The target is an endonuclease domain-containing protein from Brevundimonas sp., possibly just one domain of it: MVGGRISRARELRREQTAAERRLWSCLRDRGLGGYRWKRQVPIPPYYVDFLSPQIGLVIEVDGGQHSADTLRDARRTADLHARGLHVIRFWNYEIMEDLDAVCRTVLAACKRLDH

The starting design is a 65-residue minibinder: QRRFSELTDEELWDRADDPEGIVELLFHREYRRRAREQGSVSPEEYERLRREYDELIEEVRRFLQ

Backbone model:
């Protein structure tokens, strides 16, 4: 079977999309602390997963098995930070396994930046 | 020109319906941050910041094409 590696990459994308939808259920419609969020926001050369423009907070949802690309992540974080944006990251599995803990962490970050 | 400090939170969010509106919100947030930290933003600093965010708007336009 020639599609084994391709199939795994497709599965990881599906898991990331599912995690993003689950986190959005927490963030949407001012549902978490009254903060407003946008999804898939272009901040060139990137699309960020979630952004709250009023507090300058970015949330990135990372795939589980290849998140060790620390150089690329550091460059991305530095580029976003240069725009005045703070970045927090969650693994797909963290969101899927314990959404409440993720949302509490996000809310704490929002409150810290909002003062 | 009208200052961003005169816009309500609702007026600012109404501008965030598209990517360019989001950049305007980011400009407003950065302006408020500098004003809070420094006590004021000089006209020269304001114009530099405005140009920076106008350039980001152009980058976003190119990126989305």
């Amino acid at each position: 079977m020639v599609g084994g590696r391709i199939s795994r990459a497709r599965e990881l994308r599906r898991e990331q999309t599912a995690a993003e939808r689950r986190l959005w259920s927490c963030l949407r419609d001012r549902g978490l602390g009254g903060y407003r969020w946008k999804r898939q926001v272009p901040i060139p050369p990137y699309y960020v997963d979630f952004l709250s423009p009023q507090i300058g907070l970015v949330i990135e949802v990372d795939g589980g098995q290849h998140s060790a690309d620390t150089l690329r992540d550091a460059r991305r974080t530095a580029d976003l930070h240069a725009r005045g944006l703070h970045v927090i990251r969650f693994w797909n599995y963290e969101i899927m396994e314990d959404l409440d803990a993720v949302c509490r962490t996000v809310l704490a970050a929002c409150k810290r930046l909002d003062h | 020109q009208r200052r961003f400090s005169e816009l309500t939170d609702e007026e600012l969010w109404d501008r965030a319906d598209d990517p360019e509106g989001i950049v305007e919100l980011l400009f407003h947030r950065e302006y408020r941050r500098r004003a809070r930290e420094q006590g004021s933003v000089s006209p020269e600093e304001y114009e530099r910041l405005r140009r920076e965010y106008d350039e980001l708007i152009e980058e976003v336009r190119r990126f989305l094409q």

The site combines a proline-rich stretch of the target, from P42 to Y47, with hydrophobic residues such as V41, P53 and L85 and the positively charged R36, K38 and R83. The binder meets it with three helices. Nothing here is measured: the structures are models, and each outcome is a prediction from scoring them.

The first mutant is E52R, at a helix 3 glutamate with no lasting target contact. Predicted affinity is about unchanged, and the start remains the working design. The arginine only grazes target A82, probably too peripheral a contact to matter, though binder Y53 gains a hydrogen bond to the backbone of target R83.

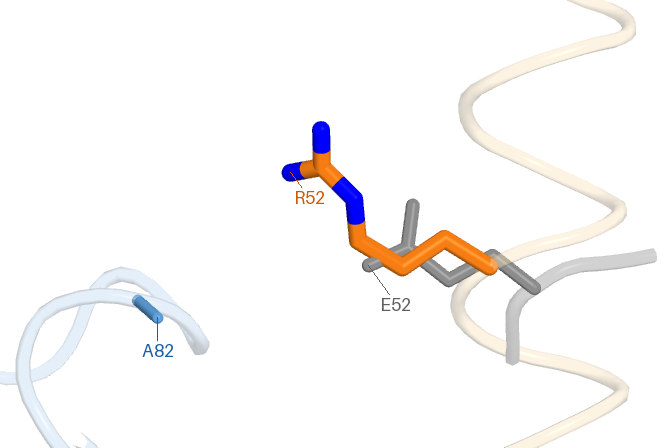
E52R beside target A82, with the old side chain gray, the new one orange and target residues blue. Each close-up shows one of several predicted models, with close polar atoms joined by dashes; the text follows the consensus of the predictions, so the two can differ.

F63R replaces a helix 3 phenylalanine that lies against target P42, P44, P45, Y46 and Y47. The result is a large predicted loss. The binder has no reliable placement, likely because a charged side chain suits this patch of rings poorly.

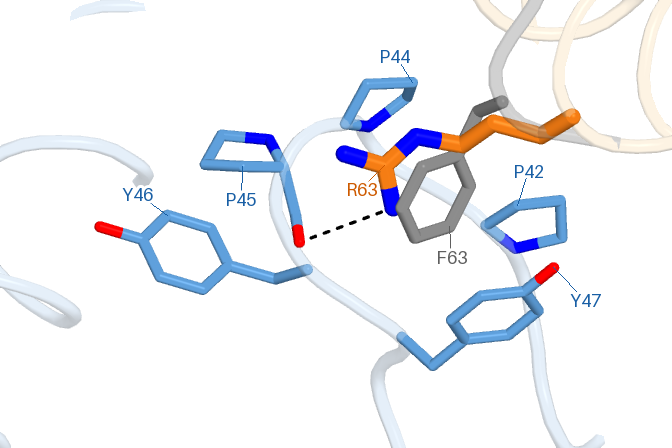
F63R with target P42, P44, P45, Y46 and Y47.

Next, I22K and E59N come together. I22, on helix 2, touches target K38 and V41, while E59, on helix 3, meets target P44 and forms a salt bridge with R83. Predicted affinity falls sharply, and the binding mode becomes uncertain. Putting lysine beside a target lysine could be responsible, as could removing the bridging charge.

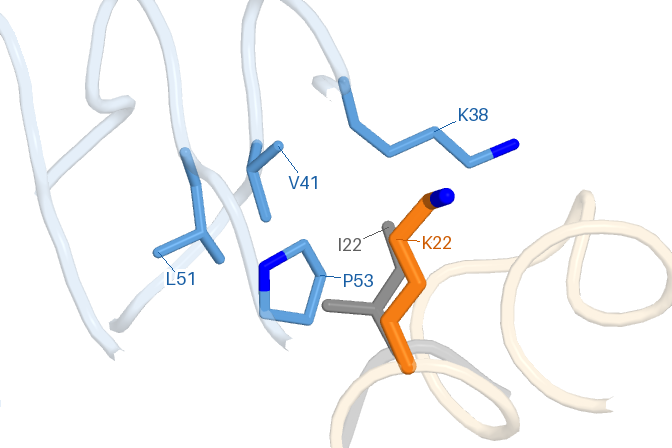
I22K laid onto the earlier design's pose, with target K38, V41, L51 and P53.

L56E puts an acid where a helix 3 leucine rests on target R83. The predicted effect is strongly negative. Despite its opposite charge, the glutamate hardly reaches R83. Binder E10 also loses its salt bridge to target R36, and binder F63 its contact with target Y46. Position 56 seems to need nonpolar bulk.

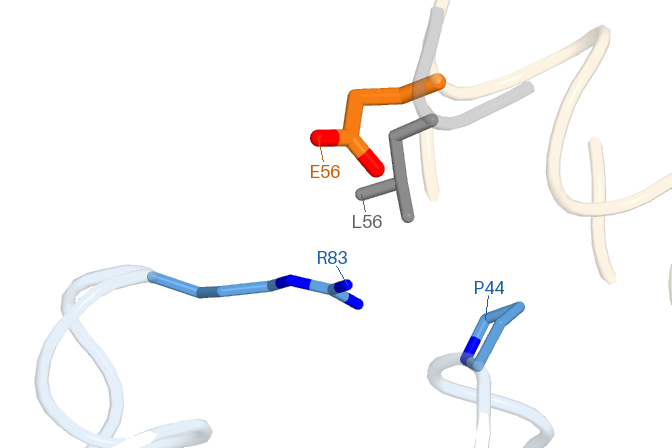
L56E with target P44 and R83.

F63M exchanges the ring on the target's proline-rich patch for a flexible hydrophobic chain. This mutant is inferior by the score. Methionine keeps most of the patch and makes a backbone hydrogen bond to target Y47, but misses Y46, and the salt bridge to target R83 passes from binder E59 to E52. Hydrophobicity alone apparently cannot replace the flat ring.

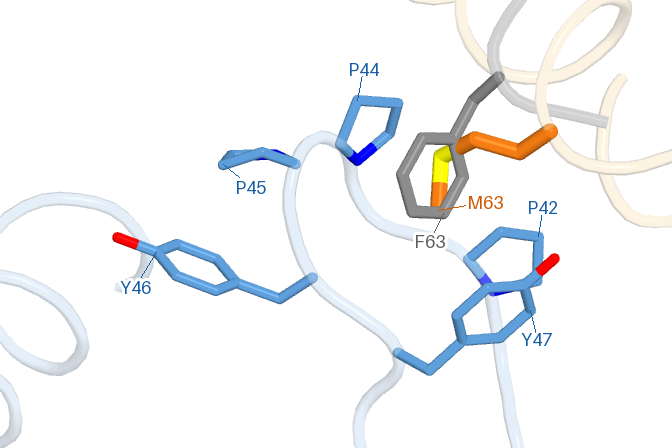
F63M with target P42, P44, P45, Y46 and Y47.

W13Y is paired with D17N. On helix 1, W13 spans target R36, W37, K38 and P53, while the loop residue D17 just brushes K38. The pair gives a predicted loss. Tyrosine trades packing against target W37 for a hydrogen bond to its backbone, and N17 still skims K38. Either the smaller ring or the missing charge could explain the cost.

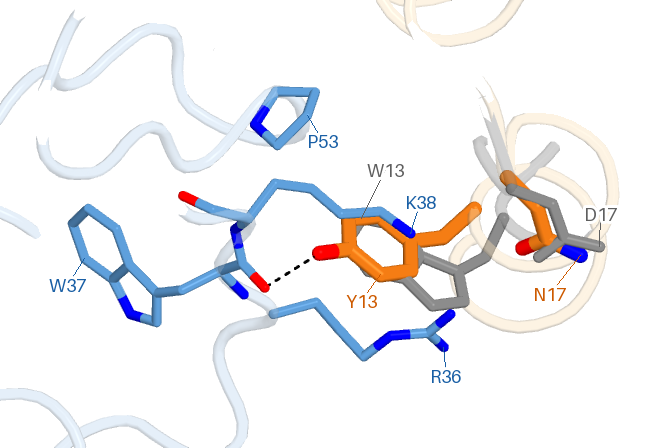
W13Y and D17N with target R36, W37, K38 and P53.

W13N removes the same tryptophan from around target W37, while V60F enlarges a helix 3 valine that touches target P44. Predicted affinity drops steeply. No dependable arrangement of the complex emerges, so lost packing at 13 cannot be separated from possible crowding at 60.

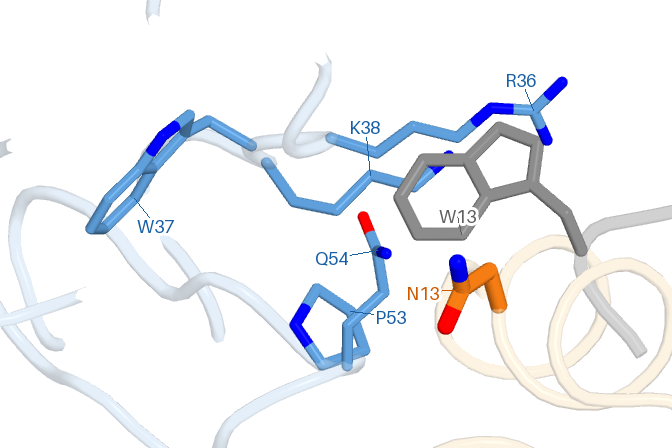
W13N with target R36, W37, K38, P53 and Q54.

W13D, on its own, puts a small acid in place of the ring covering target R36 to K38 and P53. By the score it is roughly a tie, and W13 stays. The aspartate touches target R36 and forms salt bridges with it and target R30, while binder E10 loses its bridge to R36. Charge pairing plausibly makes up for the lost surface.

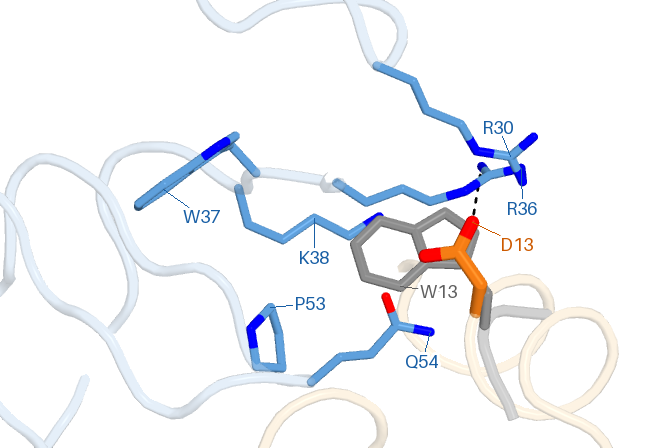
W13D with target R30, R36, W37, K38, P53 and Q54.

W13T tries a small neutral residue in place of that broad tryptophan contact. Here the predicted effect is negative. Threonine leans on target R36 and hydrogen bonds to Q54, and binder E10 again loses its bridge to R36. It seems to give up the ring's coverage without the compensation that aspartate's charge offers.

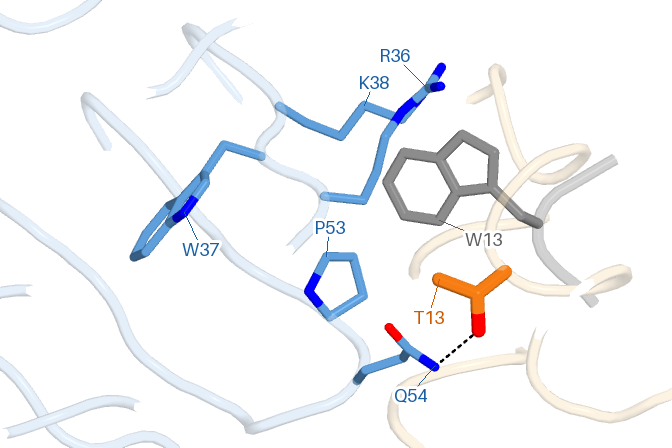
W13T with target R36, W37, K38, P53 and Q54.

F63Y adds only a hydroxyl to the ring nestled among the target's prolines and tyrosines. The mutant is far inferior by the score and has no convincing docked position. The fit may be too snug for an extra atom, or the hydroxyl may be buried without a partner.

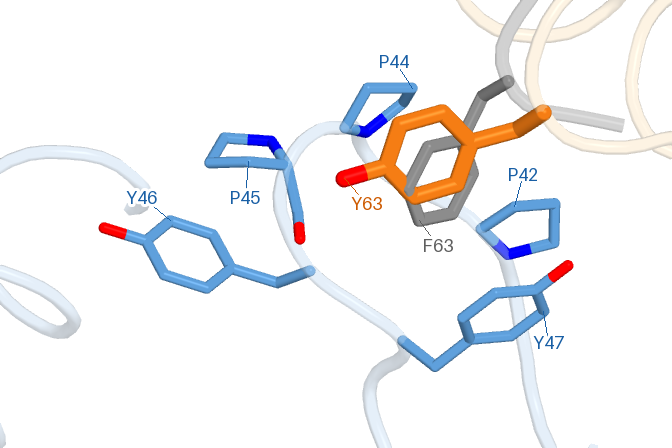
F63Y with target P42, P44, P45, Y46 and Y47.

L56F makes the leucine against target R83 aromatic. Predicted affinity rises, and this becomes the working design. Phenylalanine keeps the R83 contact and also reaches target I43. Together with L56E, this suggests that the spot rewards a hydrophobic side chain large enough to cover both.

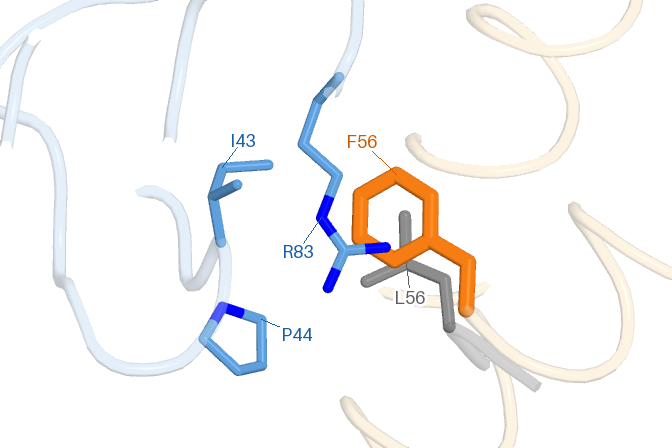
L56F with target I43, P44 and R83.

On that background, Y53N and E59L alter helix 3, where Y53 lightly touches target R83 and E59 forms a salt bridge with it. The outcome is a predicted loss. N53 makes no persistent contact, while binder L59 and F56 both settle on target P44. The added packing may not repay the lost bridge, although the tyrosine's removal could also matter.

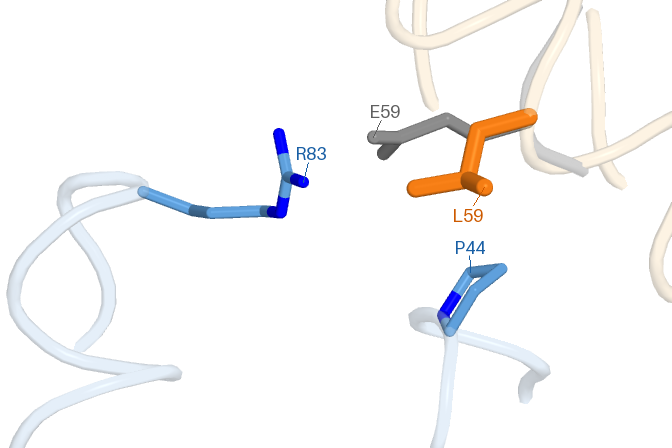
E59L with target P44 and R83.

G21N gives a side chain to a helix 2 glycine that has no regular contact with the target. The predicted effect is positive, so N21 joins F56 in the working design. The asparagine makes no regular contact either. Nearby, binder I22 gains target P53, and binder A16 loses its backbone hydrogen bond to target K38. These shifts do not clearly explain the gain.

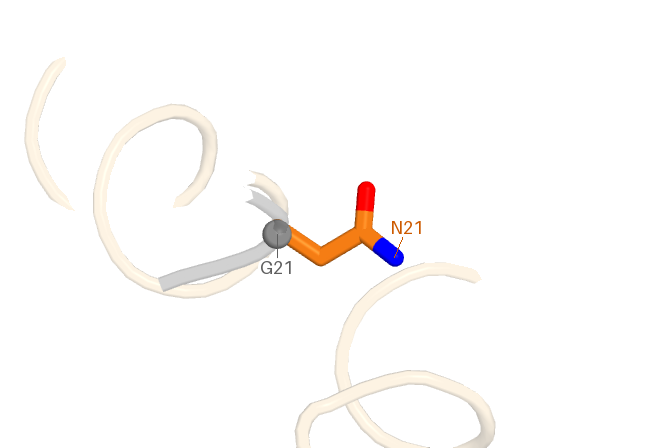
G21N, with no target residue close enough to be drawn.

D17Y and R29F bring in aromatic rings. D17 now forms a salt bridge with target K38, and R29, on helix 2, lies along target Q54, I55 and G56, hydrogen bonding to the I55 backbone. Predicted affinity falls a long way. Y17 has no stable partner, and F29 sits on target P53 and Q54 without the hydrogen bond. Both swaps remove polar interactions, and either may contribute.

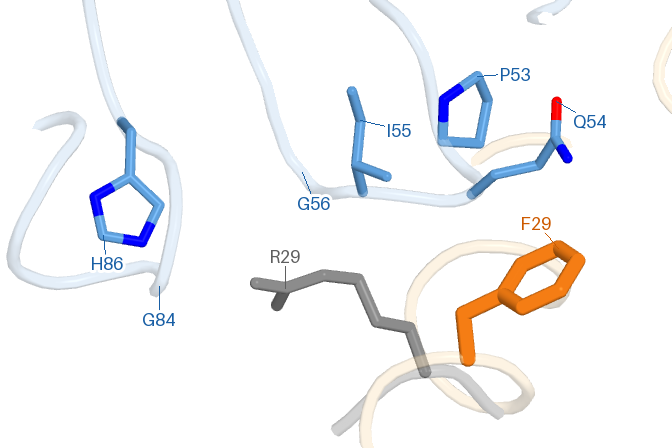
R29F with target P53, Q54, I55, G56, G84 and H86.

L26F and F63L trade residue types between helices. L26, on helix 2, contacts target P53 and L85, and F63 covers the proline-rich patch. A large predicted loss follows. F26 adds target I43 and L51, but L63 lets go of target P45 and Y46. The earlier swaps at 63 make leucine the likelier cause, though L26F is never tested alone.

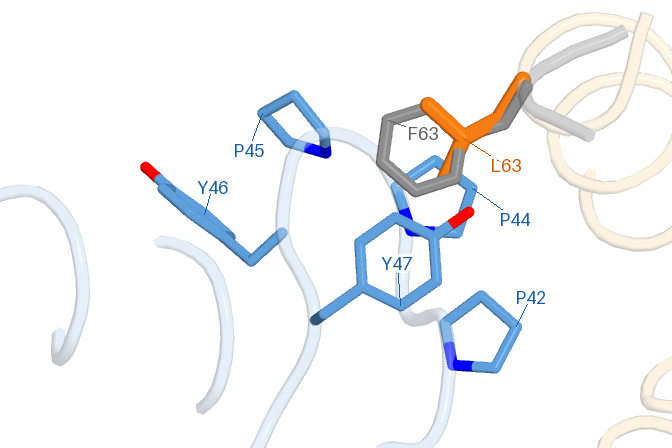
F63L with target P42, P44, P45, Y46 and Y47.

F4R changes a binder loop residue with no consistent target contact, and R29L replaces the arginine running along target Q54 to G56. This mutant is superior by the score, and both swaps are kept. R4 stays off the interface, while L29 holds on to target Q54 and I55. Binder R33, a helical turn further on, now hydrogen bonds to the backbones of target I55 and G84. Leucine and R33 may be dividing the old arginine's job, but neither swap can be credited alone.

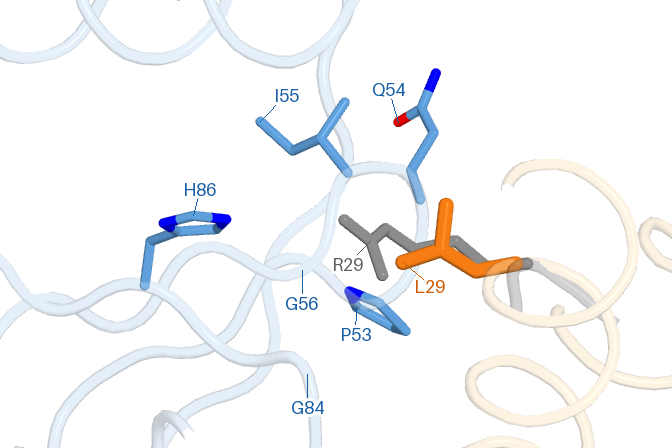
R29L with target P53, Q54, I55, G56, G84 and H86.

The best design overall carries F4R, G21N, R29L and L56F, for a large predicted gain over the start and a confidently modelled interface: QRRRSELTDEELWDRADDPENIVELLFHLEYRRRAREQGSVSPEEYERLRREYDEFIEEVRRFLQ

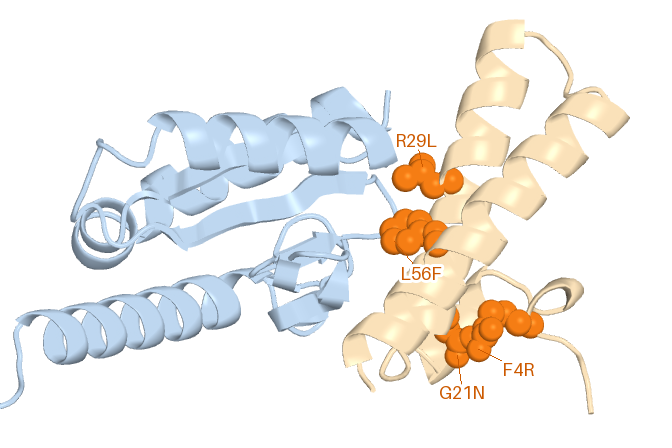
The final complex, with the target pale blue, the binder pale orange and side chains that differ from the start as orange spheres.

Against this target, the predictions favor phenylalanine at two places on binder helix 3: position 63 on the proline-rich patch, and position 56 across target I43 and R83. Binder V60 and L64 extend that surface, and E59 pairs with R83. Helix 2 offers a hydrophobic face of I22, L25, L26 and L29 around target P53 to I55, with an arginine at 33 reaching the target's backbone, although the evidence there comes from contacts and paired swaps. Near target R36 and K38, binder position 13 does best with tryptophan's breadth or aspartate's charge, and the final design flanks its tryptophan with the acids E10 and D17.

The predictions disfavor every replacement tried at binder position 63, even tyrosine, along with glutamate at 56 and threonine at 13. Mutants that remove the acid at 17 or 59, or put lysine at 22, also score poorly, though always alongside a second swap, so those residues are safest left as they are.